# An antibody Fv against a helix-hairpin-helix protein

The target was a helix-hairpin-helix domain-containing protein from Bacillota, of which this sequence may represent a single domain: MTPPDESGPAAGAQGEPAEETAPPAPGDQAVEEEAASFRLDPNTASYEELQTLPGIGPVLAARIIEYRETMGKFRTIDDLLAVKGIGEKTLAKIRPYLVIKE

The starting binder was an antibody Fv, numbered sequentially along each chain: VH: QVQLLQSGAELVRPGASVTLSCKASGYEFIFHATHWVKQTPVRGLDWIGAFLAIDDITASNQKVKGRAILTADKSSSTAYMELRSLTSEDSAVYYCTRQAFNGLLDVWGTGTTVTVSS VL: DVLMTQTPLSLPVSLGGQASISCRSSQSLLDSNGETKLEWYLQKPGQSPKLLIYKVSNRFSGVPDRFSGSGSGTDFTLKISRVETEDLGVYYCFQRLDGRHTFGGGTKLEIK

In silico complex, binder last:
Amino acid sequence: MTPPDESGPAAGAQGEPAEETAPPAPGDQAVEEEAASFRLDPNTASYEELQTLPGIGPVLAARIIEYRETMGKFRTIDDLLAVKGIGEKTLAKIRPYLVIKE
Amino acid sequence: QVQLLQSGAELVRPGASVTLSCKASGYEFIFHATHWVKQTPVRGLDWIGAFLAIDDITASNQKVKGRAILTADKSSSTAYMELRSLTSEDSAVYYCTRQAFNGLLDVWGTGTTVTVSS
Amino acid sequence: DVLMTQTPLSLPVSLGGQASISCRSSQSLLDSNGETKLEWYLQKPGQSPKLLIYKVSNRFSGVPDRFSGSGSGTDFTLKISRVETEDLGVYYCFQRLDGRHTFGGGTKLEIK
């Protein structure tokens, strides 16, 4: 019996460059407050949840997951800099939406 | 259909090197780490290491560090493991296996038997 | 390193009977996120390993409900009810806490 593939939409969409998005329009303060209410843990967030982060497309979401599942969990948010394609600029954009629990 | 097809059996002499291949099909190879697992009758399954093609990152068991070199050819969706300085203790069946996005090893290759004869 | 100890090494059972396989880790497998990445694999004779159970107790797709996993911390169990001939093979527990990957030594299930 062949196990099913857990790689749903990623199997067909992978290899695309990370999507670049503009900063939110007027109401940046409201967007920042909303983001704090729905923070994601990069150690447990799904492939789909990671792609809700600004600038995180299929490629970067896969890189985050592959790193944490193979190399071990992120201990601080700054540990995401170890993931290829996540630099200081990208980290600054996603940091308000992240939490590392415990 | 998601598959991992491994290279054929190898008969090698002690002290030599061997390179095993694992060709992936049916999925986006670079988005999924490829793991390598050794199997002997006495010890069962032993994890060797993994290669994350999307990042060119290797994780490996400290017992084989420096002797097992994990690489991939992204254009052919093929993972490789080179074993150097072979001894009779390296005689085993070697599997490659795919890591799904939830971390599970959900697809396994067919296995490659390596026999090191002195 | 996290050591994984399986018992028994060999387990003869009658068809239709029950089997219970123990797996014990040298340290707690509970991670800081409240998850326990403990898995069970079956290797049938002449085949590659196949995933049966993940996160202690979740059956992988297509795995019959006569397979059940349980445990926490350092002590884990795989139970097989109504054993069938297709269940023959070697069962391995596996842990991957914080990127450290360890298989247990295996338990060979044999029909008596």

The site centred on the target's helical stretch from P58 to M71, flanked by loop residues such as T44, K73 and K84. All structures and outcomes were computed, not measured, with effects judged by comparing predicted interfaces. Each trial edited the template, the best design up to that point.

## The acidic helix face and adjoining loops

The first trial made heavy-chain Q99→E/N102→Y, and the predicted consequence for complex formation was a large loss. Q99 had hydrogen-bonded to target E66 and T70, while N102 grazed E69. The variant could not be placed reliably. A carboxylate beside target glutamates may have been repelled, although the bulky tyrosine could also have been responsible.

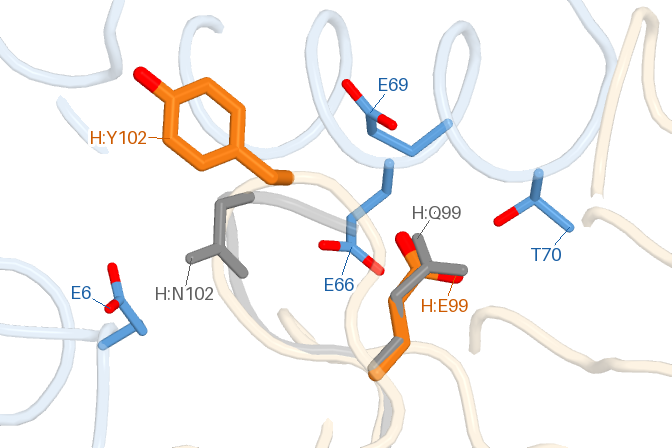
Heavy-chain Q99→E/N102→Y laid onto the earlier pose near target E66, E69 and T70, with old side chains gray, new ones orange and target residues blue. Dashes in these pictures mark polar contacts in a single prediction; the text counts only contacts that most of the models share.

The complex bearing heavy-chain L52→Q and light-chain N33→S was likely far looser than the template's. L52 had rested against target E66 and T70, and N33 against T44. Again no dependable pose emerged. Making the leucine polar or shortening the asparagine could each have spoiled the fit.

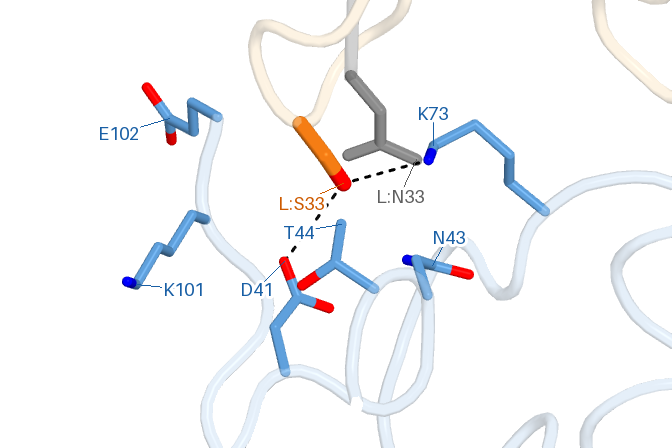
Light-chain N33→S beside target D41, N43, T44 and K73.

After light-chain S32→R, the binder was predicted to hold the target more tightly. The serine's hydrogen bond to target K73 gave way to packing against that lysine, despite the nearby positive charge of R75. Light-chain D31 also came to lie against K73. Heavy-chain I54 reached target A62, and heavy-chain D56 gained a salt bridge to K84 as D55 lost its own to R63. The benefit may therefore have been distributed across the interface. This variant became the template.

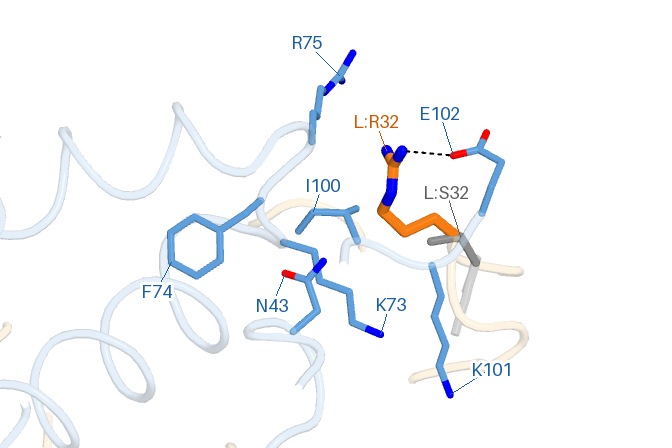
Light-chain S32→R near target K73, R75 and K101.

Heavy-chain D55→E brought a further predicted gain and was carried forward. The aspartate had leaned on target R63. In a shifted pose, the glutamate kept that contact, reached V83 and hydrogen-bonded to the backbone of K84. Its extra methylene plausibly supplied the reach while preserving a charge suited to these basic neighbours.

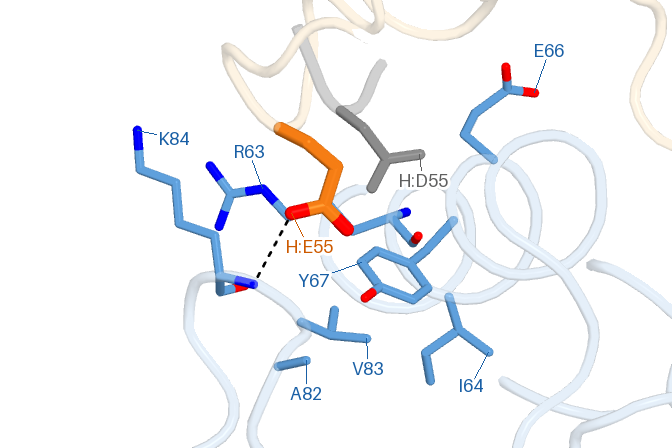
Heavy-chain D55→E among target R63, V83 and K84.

## The first and third heavy-chain loops

With heavy-chain F31→M and light-chain K37→R, the complex was likely no different in strength, and the template stayed. The pose moved, and the methionine met target Y47 and A62 where phenylalanine had covered V59 and A62. The arginine retained the lysine's salt bridge to target E69 and its proximity to the positive K73. Both edits conserved chemical character, which probably explained the tolerance.

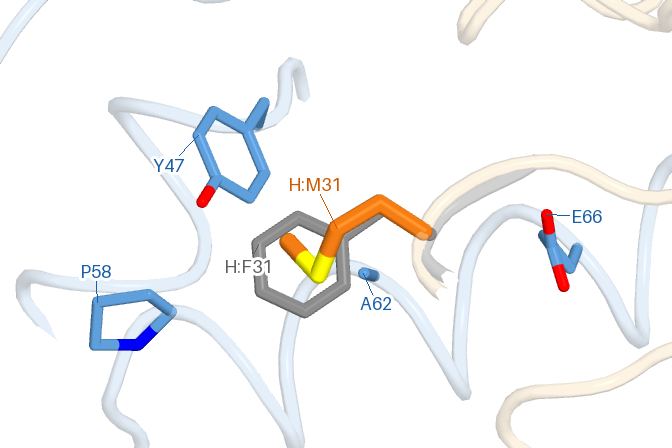
Heavy-chain F31→M near target Y47, P58 and A62, with the old binder laid onto the new pose.

After heavy-chain Q99→R, the modelled hold on the target was far looser. The glutamine had hydrogen-bonded to target E66 and T70, whereas the arginine variant found no trustworthy placement. A positive charge might have seemed ideal among glutamates. Together with the earlier Q99→E variant, the result suggested that this position suited a neutral amide of glutamine's size.

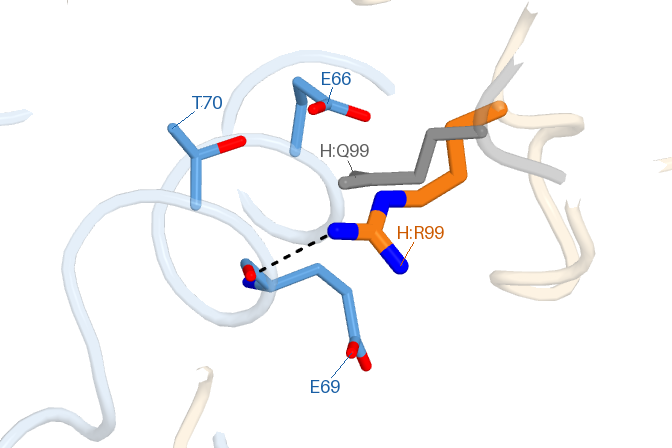
Heavy-chain Q99→R facing target E66, E69 and T70.

Heavy-chain I30→T/A100→N yielded a predicted gain, and both edits entered the template. I30 had made no stable contact, while the threonine brushed target E66. Position 100 exchanged a slight touch on E66 for equally slight ones on D5 and S7. As the pose shifted, heavy-chain F31 gained target P58 and heavy-chain F101 gained A62, while heavy-chain I54 lost V59, E66 and a backbone hydrogen bond with R63. Better seating of the phenylalanines may have helped, but neither edit could be credited alone.

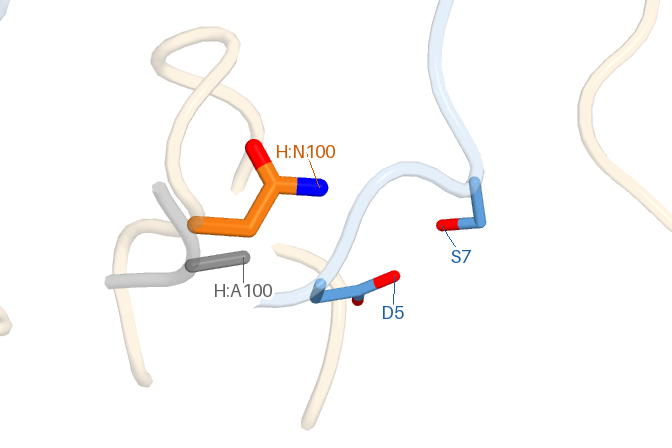
Heavy-chain A100→N beside target D5 and S7.

The complex bearing heavy-chain E28→I was likely about as tight as the template's, and the edit was not kept. Neither side chain engaged the target consistently, so the change in chemistry probably mattered little. Light-chain R32 lost its packing against target K73 without evident cost.

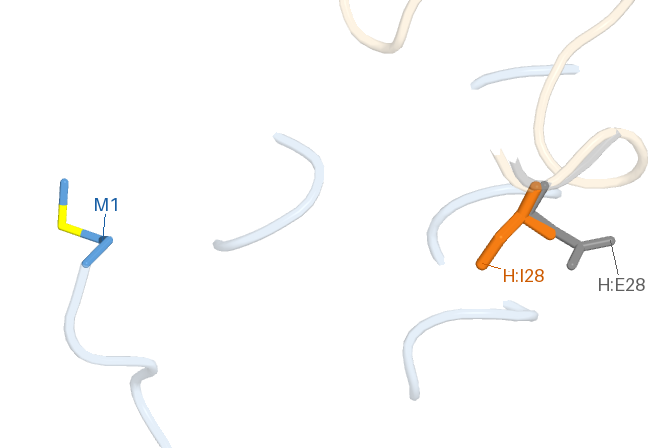
Heavy-chain E28→I with target M1.

## The light-chain loops and their heavy-chain neighbours

After light-chain D31→S/E35→L, the binder was expected to hold on more loosely. Both acids had formed salt bridges with target K73. The serine merely skimmed E102, and the leucine settled against T44. Light-chain R32 lost its contacts with K73 and the K101 backbone, and light-chain N33 its hydrogen bond to D41. A new salt bridge from light-chain D98 to target R75 apparently did not compensate for stripping negative charge from around K73.

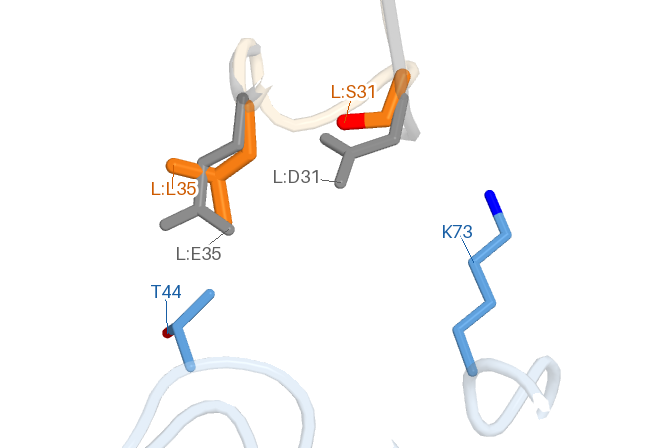
Light-chain D31→S/E35→L near target T44 and K73.

For light-chain H101→S, the predicted consequence was a large loss. The histidine had only lightly touched target E69 and T70, and the serine made no lasting contact, which hardly explained so great an effect. However, light-chain R32 lost its hold on target K73 and K101, and light-chain E35 its salt bridge to K73. The ring may have supported the arrangement of the surrounding loops.

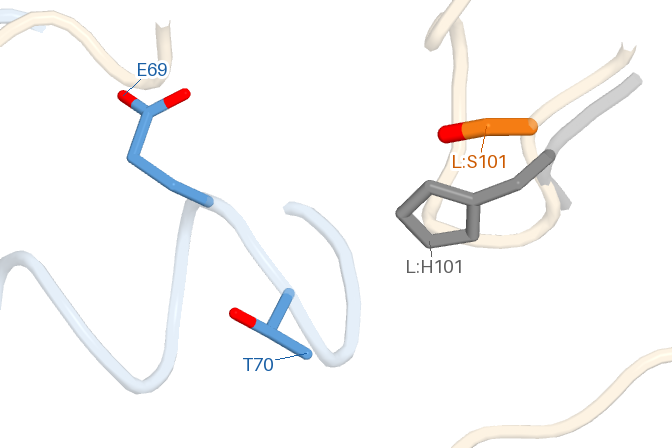
Light-chain H101→S beside target E69 and T70.

The complex bearing heavy-chain F101→Y and light-chain F60→L was likely looser than the template's. The tyrosine lay against target Y47, A62 and I65, as the phenylalanine had, but the leucine gave up F60's contact with S7. Heavy-chain L52 gained target M71, while light-chain R32 lost its hydrogen bond to the K101 backbone. Either a hydroxyl in a largely nonpolar patch or the missing light-chain ring could have been costly.

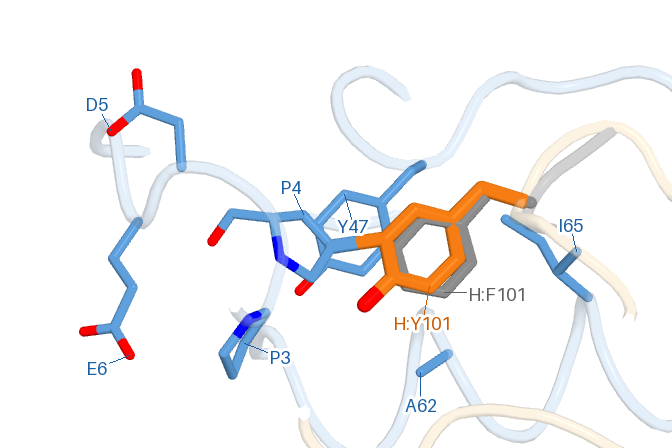
Heavy-chain F101→Y against target Y47, A62 and I65.

## Around the third loop of each chain

After heavy-chain R98→P, the modelled hold was about as tight as the template's. Neither residue made steady contact with the target. The pose shifted, with heavy-chain L52 gaining target M71 and heavy-chain E55 leaving R63. Even proline's backbone restriction seemed tolerable, but the edit was not adopted.

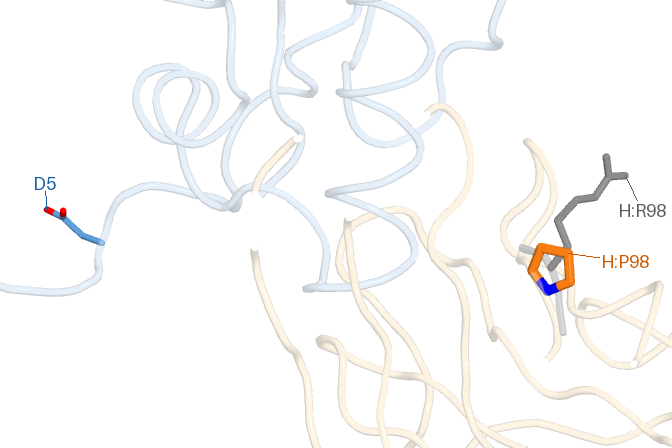
Heavy-chain R98→P with target D5.

Light-chain G99→Y produced a large predicted loss. The glycine had just skirted target T70, M71 and G72. The tyrosine pressed against M71, while heavy-chain E55 lost contact with R63. Despite the added packing, the ring may have crowded this close approach, or the loop may have needed a conformation accessible to glycine.

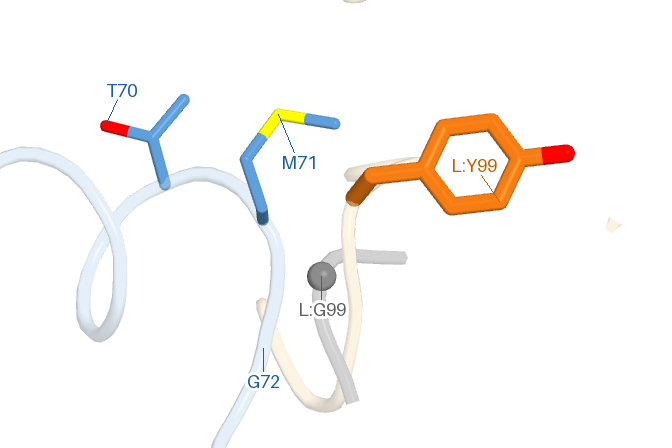
Light-chain G99→Y at target T70, M71 and G72.

With heavy-chain R98→L, the complex was likely no tighter or looser, so the template stood. Like arginine and proline, leucine did not engage the target. A shift in pose restored the contacts of heavy-chain I54 with target V59, R63 and E66, without net benefit. Position 98 appeared to contribute little directly.

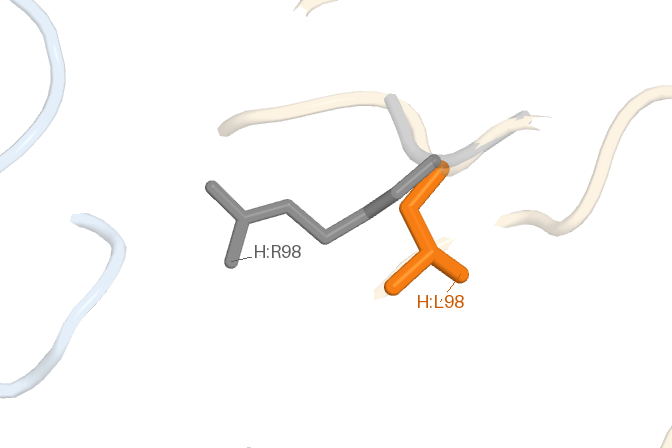
Heavy-chain R98→L, with the old binder laid onto the new pose and no target residue close enough to draw.

## The helical surface from P58 to R63

After heavy-chain F31→E, the binder was predicted to hold on far more loosely. The phenylalanine had covered target P58, V59 and A62, whereas the glutamate retained only A62. Heavy-chain F101 also lost target I65, and light-chain E35 its salt bridge to K73. Since methionine had been tolerated, this patch probably required a hydrophobic partner, though not necessarily an aromatic one.

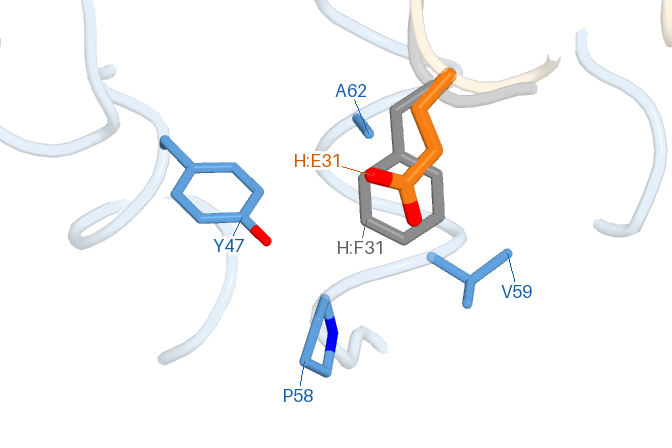
Heavy-chain F31→E against target P58, V59 and A62.

Heavy-chain I54→V made no appreciable predicted difference and was not retained. Valine rested against target R63 just as isoleucine had, although heavy-chain E55 lost contact with that arginine. A smaller branched side chain apparently sufficed.

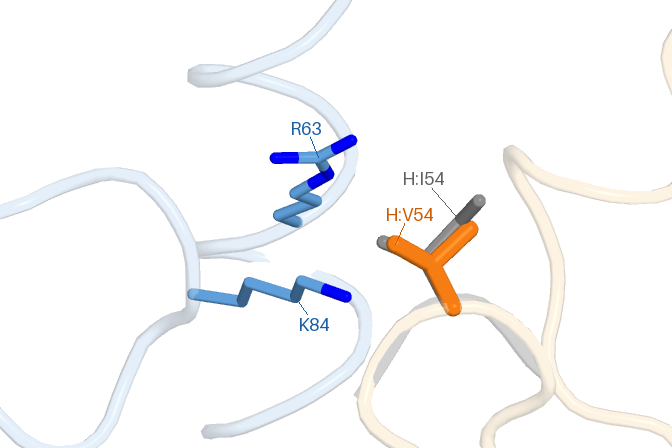
Heavy-chain I54→V near target R63 and K84.

## What the target wants from a binder

The best design combined light-chain S32→R with heavy-chain I30→T/D55→E/A100→N. Its interface was confidently modelled, and its predicted binding was far stronger than that of the starting Fv.

Its sequence was: VH: QVQLLQSGAELVRPGASVTLSCKASGYEFTFHATHWVKQTPVRGLDWIGAFLAIEDITASNQKVKGRAILTADKSSSTAYMELRSLTSEDSAVYYCTRQNFNGLLDVWGTGTTVTVSS VL: DVLMTQTPLSLPVSLGGQASISCRSSQSLLDRNGETKLEWYLQKPGQSPKLLIYKVSNRFSGVPDRFSGSGSGTDFTLKISRVETEDLGVYYCFQRLDGRHTFGGGTKLEIK

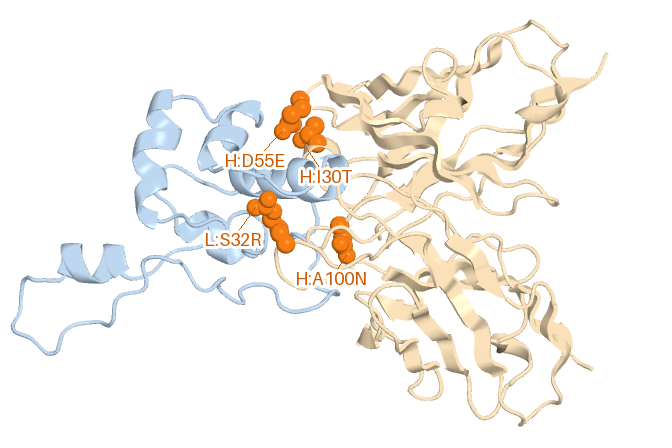
The final complex, with the target pale blue, the binder pale orange and side chains that differ from the start as orange spheres.

In the heavy chain, the predictions favored hydrophobic side chains along the helix: F31 over target P58, V59 and A62, F101 against Y47, A62 and I65, and L52 and I57 towards Y67, T70 and M71. They also favored neutral Q99 beside target E69 and T70, a branched residue at 54 against R63, and glutamate over aspartate at 55.

In the light chain, the preferred arrangement surrounded target K73 with acidic D31 and E35, polar N33 and the long R32, while basic K37 and R96 paired with target E69. The predictions argued against removing those acids together, enlarging light-chain G99, shrinking light-chain H101, or introducing charge at heavy-chain 99 or an acid at heavy-chain 31.